# Designing a minibinder for an archaeal cation efflux protein domain

The target is a cation efflux protein cytoplasmic domain-containing protein from Archaea.

Target sequence: MEDDHDEIHLAMHREADELGKFASHLDISSTRPMTQEEVVRFLDELLYQITKECMEHGADLVGHVKAFLRSESGGMSASLIDINKRSNVTHDFSHGATFQEGDLTLHVIVHGIWDDVVKDCSLAAMARVFDQFEIKYEVLKFHYDTEKSIAHHYK

Starting binder: GISRLIEIILDFLDGYDIDESKPEDAFESGILRTAAARLILKMYPGEVELFNRLMAAETHEEGKQALREHRAAVLAAGADDVEPLPITPSR

Modelled complex:
Amino acid sequence: MEDDHDEIHLAMHREADELGKFASHLDISSTRPMTQEEVVRFLDELLYQITKECMEHGADLVGHVKAFLRSESGGMSASLIDINKRSNVTHDFSHGATFQEGDLTLHVIVHGIWDDVVKDCSLAAMARVFDQFEIKYEVLKFHYDTEKSIAHHYK
Amino acid sequence: GISRLIEIILDFLDGYDIDESKPEDAFESGILRTAAARLILKMYPGEVELFNRLMAAETHEEGKQALREHRAAVLAAGADDVEPLPITPSR
């Protein structure tokens, strides 16, 4: 019984180590105000291109490809679940509010490719999409501390 | 058995104080949910009740779709050869 807990915890840890993981936190800015619809299109294209790049390098779409945008105008969350469909995007922007600057967090969790490949794929897609939408960015950090034990997160 | 395995894993998922509005918590949640779901379905891909509980625990539609696709891939790869974890009294 107690040995089952330990074995399951270890097996989960091994499964987590087999996932390709990338997270990035950025400051972003546009040279002109963007409408909510324009920001939605930007996030949708970004997640699509990241996912497409990862899949072209051997990834399964298992887990999460997500973006979280925060600004004075509010926040947006985008998630891609099927590369052949648009991302699900939700937001709480005030009516009529525009976006010009804020921070963006990207999460990519896939299976089939390792972290360094996921990072390279994600950075390549980011460079293309940020250029396409004329959005400047500065990477503040890569990767959250995901090596904390499962016990550190358990309440 | 299988019920106990599910309870242990789902208690982990439910027991975390995850604030999905915080990116770092969402990332950890994504890793844990993906790992747990993949492990469960790797071991017992044909167990409908197990799959239904995983689907019920998953809060995001994209996560639900990932579970469906992973299960289908495991079943296609050889469900007859799946060996359960050495957990008693399951089986």

Every structure and binding outcome described here is computed, not measured.

## 1. T34Q

Substituting T34Q in the binder's helix 2 makes the modelled interface deteriorate sharply. T34 rests against target L19, whereas the mutant cannot be placed reliably. A longer, polar glutamine may fit poorly beside that leucine. The starting binder remains the template, meaning the best design so far.

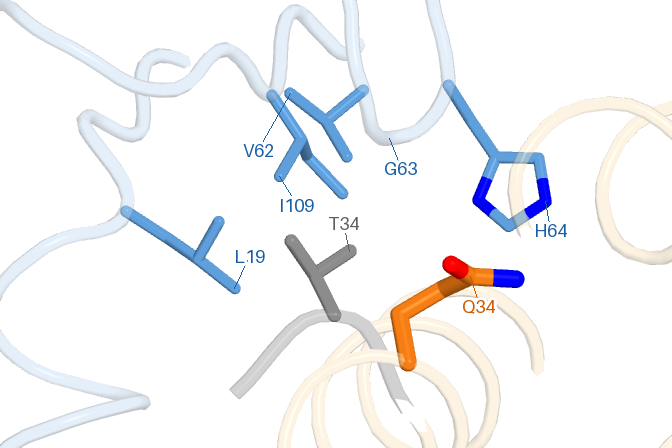
T34Q near target L19, V62 and I109, with the old side chain gray, the new one orange and target residues blue. Each close-up shows one of several predicted models, with close polar atoms joined by dashes; only those that persist from model to model count as bonds in the text.

## 2. F12W and G30A

With F12W and G30A, computed binding drops steeply. In helix 1, F12 lies against target H9, M12 and Y154, while G30 in helix 2 grazes target H64 and I109. Both substitutions add bulk, but without a dependable pose for the mutant, neither can be singled out.

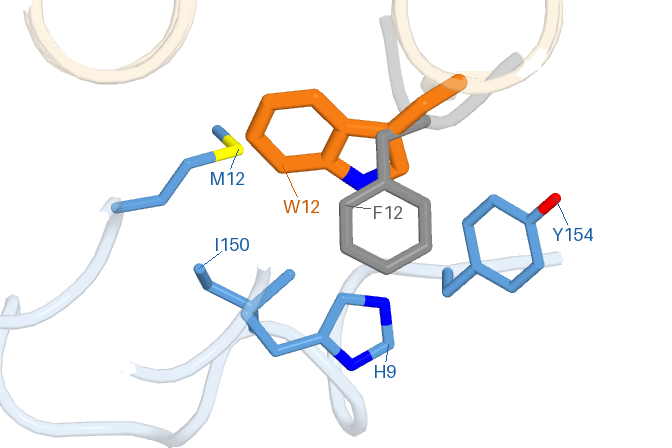
F12W, overlaid on the template's pose, near target H9, M12 and Y154.

## 3. A35Y and P86D

The A35Y, P86D mutant comes out far behind in the prediction. A35 in helix 2 sits against target E15 and A16, and the loop residue P86 only brushes target D4. No convincing complex emerges. Tyrosine may overfill the alanine's space, though aspartate could also be unwelcome near an acidic residue.

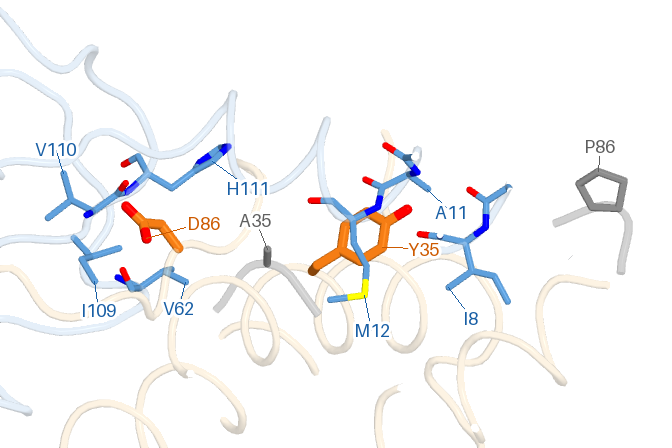
A35Y and P86D, overlaid on the template's pose, with target residues including E7, I8 and M12.

## 4. D11E and E62N

Together, D11E and E62N are predicted to improve binding. In helix 1, position 11 trades a faint contact with target Y154 for one with H5. In helix 4, N62 gives up the glutamate's salt bridge to target K66, hydrogen bond to S79 and contact with I81. Binder G15 and Y16 also lose hydrogen bonds, so the contacts do not explain the gain. This mutant becomes the template.

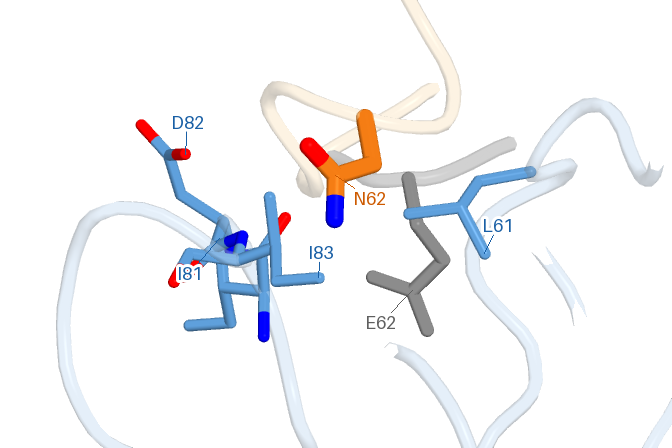
E62N near target L61, I81 and D82, with the old binder overlaid on the new pose.

## 5. K42I

K42I sends computed binding far down. K42, in helix 2, forms a salt bridge with target E15, and the isoleucine mutant finds no reliable pose. This acidic spot probably needs a positive partner, which a branched hydrocarbon cannot supply.

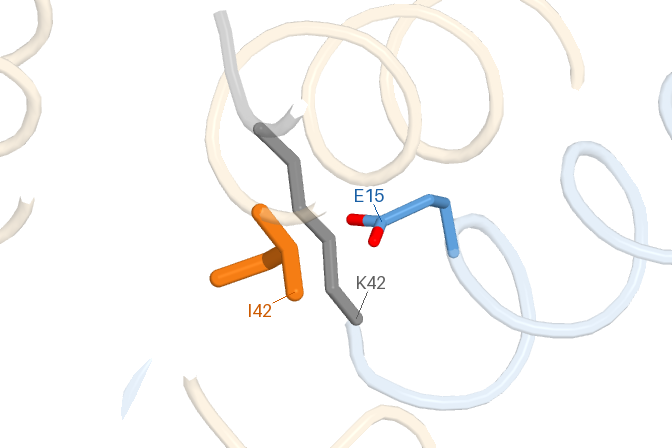
K42I, overlaid on the template's pose, beside target E15.

## 6. R71K and T88R

With R71K and T88R, the modelled interface improves greatly. Position 71 in helix 4 has no lasting target contact before or after. The previously free loop position 88 now puts a positive charge near target R14, normally an unfavorable pairing. The pose shifts, and binder Y16 regains its hydrogen bond to the backbone of target I150 while binder R38 meets target L61. The repositioning may matter more than either side chain's own contacts. Both substitutions join the template.

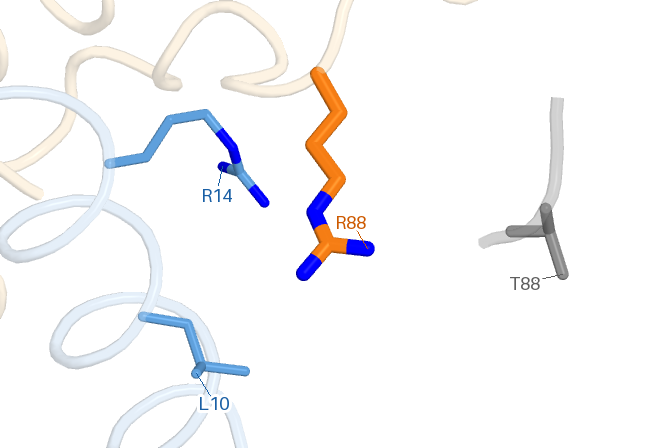
T88R near target L10 and R14, with the old binder overlaid on the new pose.

## 7. M55K

The M55K mutant comes out ahead in the prediction. In helix 3, methionine lies against target L61 and G63. Lysine instead touches target V62 and I81 and hydrogen-bonds to the backbones of L61 and I81. It plausibly suits these loops because its long stem covers hydrophobic groups while its amine reaches carbonyl oxygens. Binder T34 and R38 also gain contact with target V62, although binder Y16 loses its hydrogen bond again. K55 enters the template.

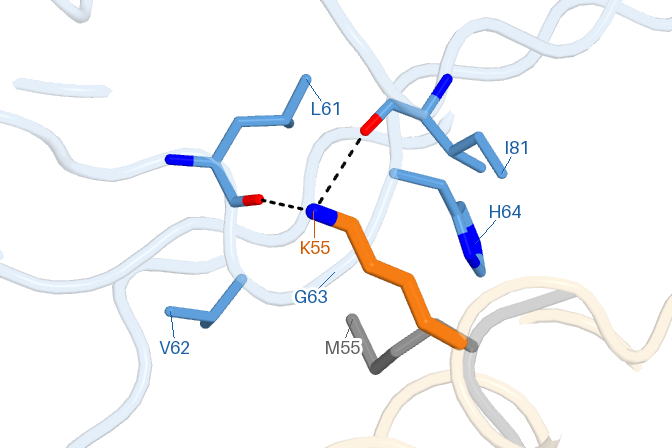
M55K among target L61, V62, G63 and I81.

## 8. E28N and I31W

E28N with I31W, both in helix 2, is predicted to impair binding severely. E28 skims target E147, while N28 hydrogen-bonds to S149. I31 nestles against target A16, K21 and I109, whereas W31 leaves I109, reaches L19 and I150, and bonds to the A16 backbone. Binder K55 loses its bond to target L61. The large ring may unseat the helix despite the new hydrogen bonds, though its effect is not isolated.

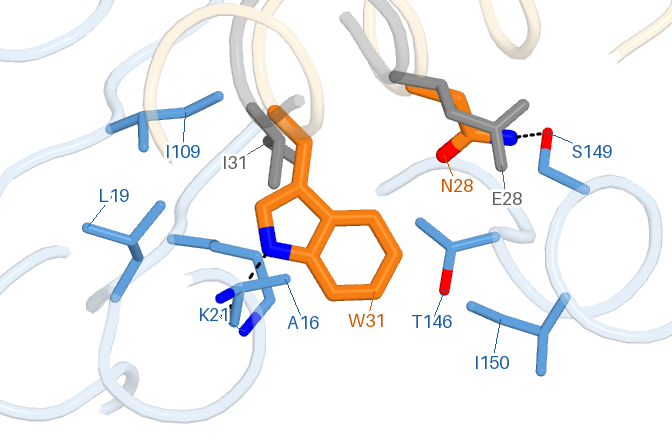
I31W and E28N near target A16, K21, I109 and S149.

## 9. F12M and A57I

Computed binding goes down with F12M and A57I. Methionine keeps phenylalanine's neighbors, target H9, M12 and H13. Loop position 57 loses a marginal contact with target K66, and adjacent binder E58 swaps its salt bridge to K66 for a hydrogen bond to target N88. The cost could lie in the lost ring, the lost charge pair or both.

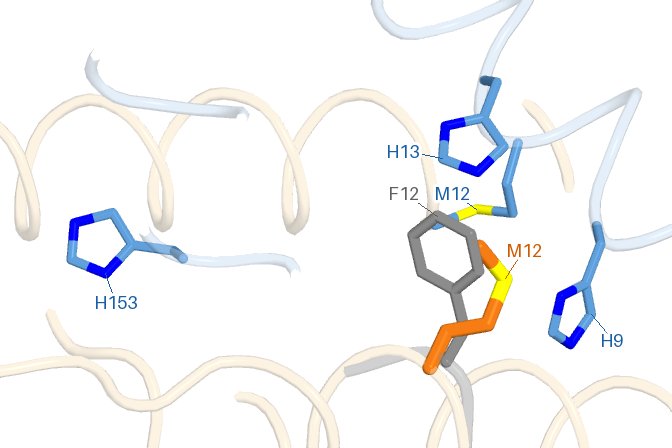
F12M beside target H9, M12 and H13.

## 10. F27H and I31N

The modelled interface deteriorates markedly under F27H and I31N. In helix 2, F27 spans target K21, F22, A23, H107, I109 and Y144, of which histidine retains only A23, H107 and I109. N31 hydrogen-bonds to target K21 but abandons A16 and I109. Smaller, polar side chains seem to cover this largely hydrophobic patch poorly.

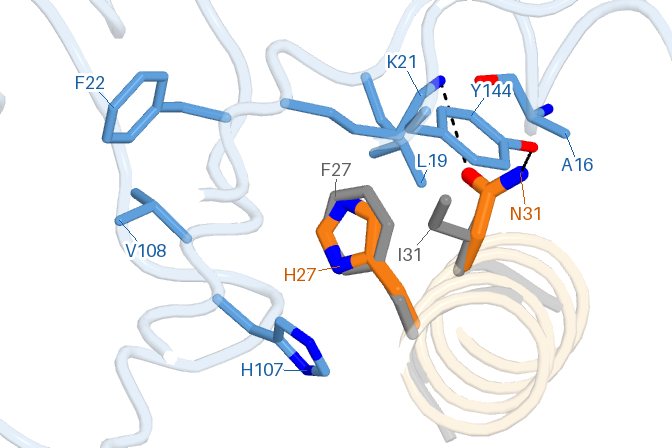
F27H and I31N near target A16, K21, F22, H107 and Y144.

## 11. D17Y and K55V

Combining D17Y and K55V leaves the mutant behind in the prediction. Loop position 17 makes no sustained target contact as either residue. V55 touches only target G63 and cannot reproduce lysine's hydrogen bonds, while binder T34 and R38 lose target V62. The shortened side chain at 55 is the likelier cause.

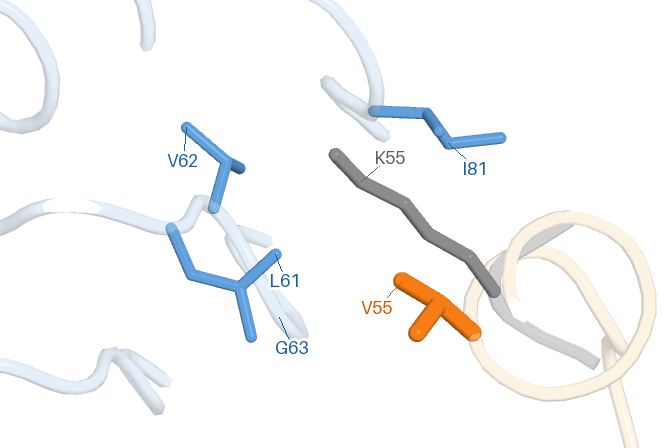
K55V among target L61, V62, G63 and I81.

## 12. E24W and S90Q

E24W and S90Q lower computed binding. In helix 2, E24 leans on target Y144, whereas tryptophan meets A23 and H143. Loop position 90 stays free of steady contacts. Binder T34 and R38 again lose target V62, suggesting a subtle change in how the helix sits.

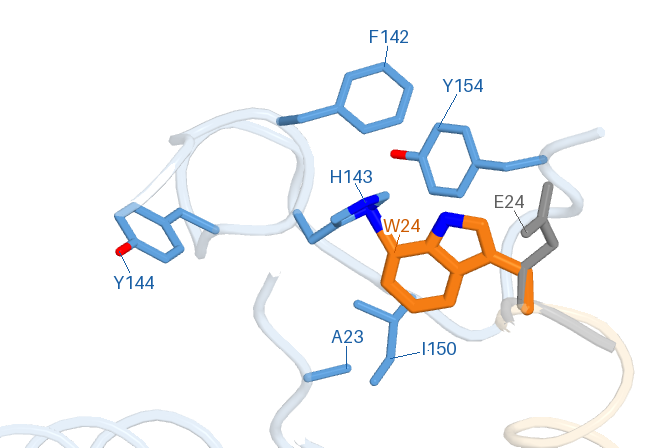
E24W near target A23, H143 and Y144.

## 13. A35F and A56L

A35F plus A56L is predicted to impair binding heavily. F35 keeps target E15 and A16 and adds M12 and I150, while L56 in helix 3 firms up a light contact with target I81. However, binder I31 loses target A16, and binder T34 loses target V62. As with tyrosine, a ring at 35 may wedge helix 2 away, though a second substitution again clouds the inference.

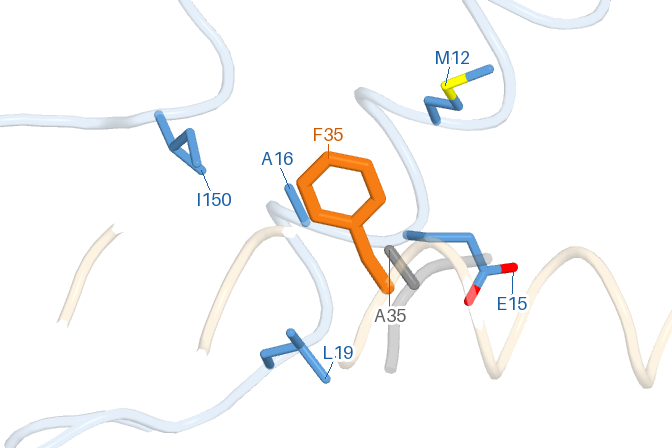
A35F among target M12, E15, A16 and I150.

## 14. R38K

With R38K, the modelled interface deteriorates. In helix 2, R38 forms a salt bridge with target E15, hydrogen-bonds to H111 and touches V62. Lysine keeps the salt bridge and still touches H111, but loses that hydrogen bond and exchanges V62 for L19 and L61. Charge alone seems insufficient, perhaps because arginine's broad guanidinium group can bond to both partners at once.

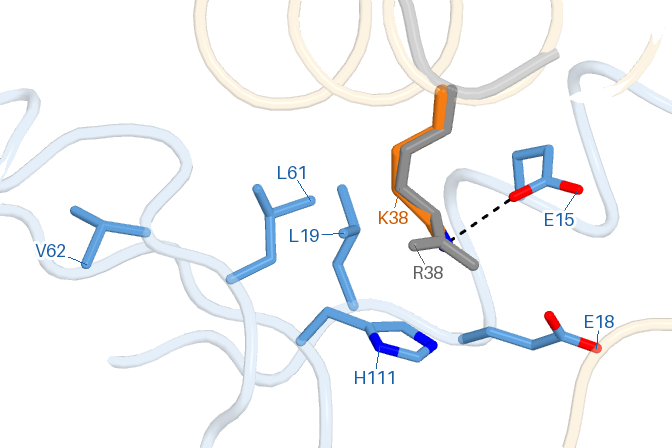
R38K near target E15, L19, V62 and H111.

## 15. R38Y

R38Y comes out behind in the prediction. Tyrosine lies against target L61 and H111 but forms neither the salt bridge to E15 nor the hydrogen bond to H111. Like lysine, it also loses target V62, which supports a preference for arginine's combination of reach and polar bonding.

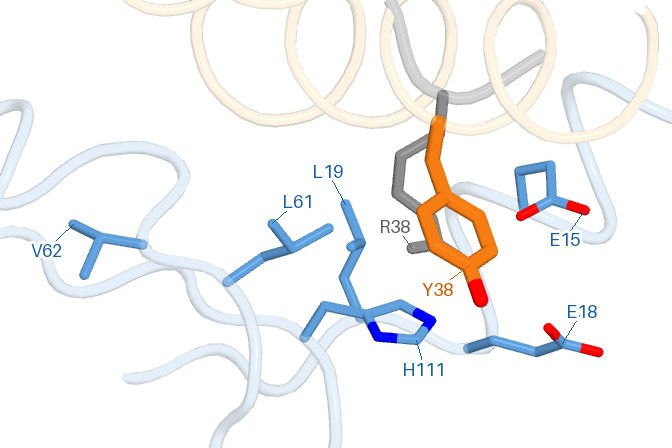
R38Y near target E15, L61, V62 and H111.

## 16. A35W and K55S

Computed binding falls sharply with A35W and K55S. Tryptophan replaces the small residue facing target E15 and A16, and serine replaces the lysine that reaches target L61 and I81. No trustworthy pose results. Crowding at 35 and lost reach at 55 both fit the earlier mutants, but cannot be separated here.

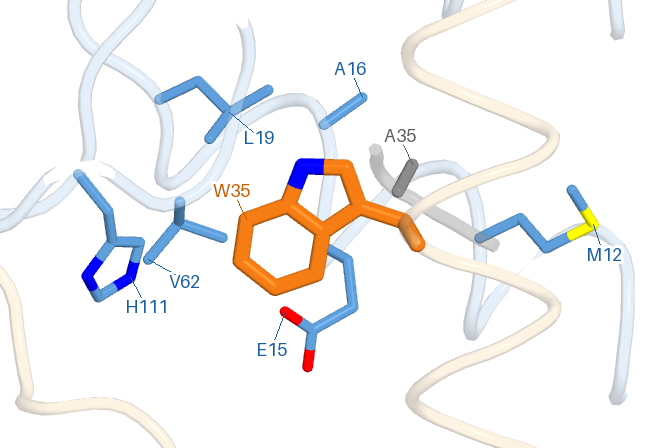
A35W near target M12, E15, A16 and L19.

## What the predictions favor

The best design overall is mutant 7, carrying D11E, M55K, E62N, R71K and T88R. Its modelled interface is confident, and it comes out far ahead of the starting binder.

Final binder: GISRLIEIILEFLDGYDIDESKPEDAFESGILRTAAARLILKMYPGEVELFNRLKAAETHENGKQALREHKAAVLAAGADDVEPLPIRPSR

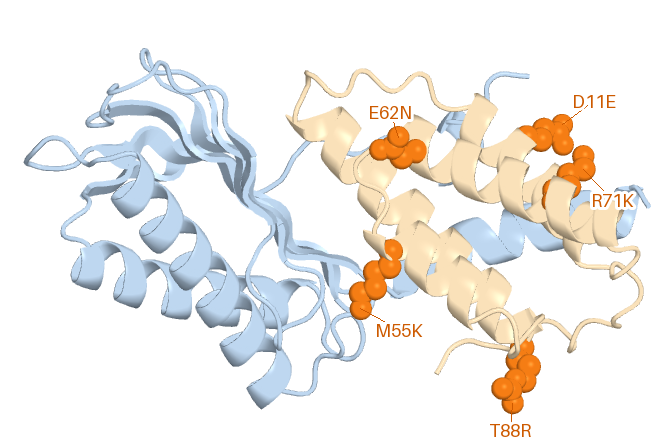
The final complex, with the target pale blue, the binder pale orange and side chains that differ from the start as orange spheres.

Binder helix 2 carries most of the modelled interface. Single substitutions give the clearest guidance, favoring compact T34 beside target L19, arginine at 38 for target E15 and H111, and positive K42 for target E15. In helix 3, they favor lysine at 55, which reaches the backbones of target L61 and I81.

Paired substitutions suggest, less firmly, keeping hydrophobic F27 and I31 over the patch around target I109, small A35 against target A16, and helix 1's F12 against target H9 and M12.

The predictions argue against aromatic bulk at 31 and 35, polar replacements at 27 and 31, short side chains at 55, and removing the positive charges facing target E15. They tend to favor a snugly seated helix 2 over extra contacts made by larger side chains.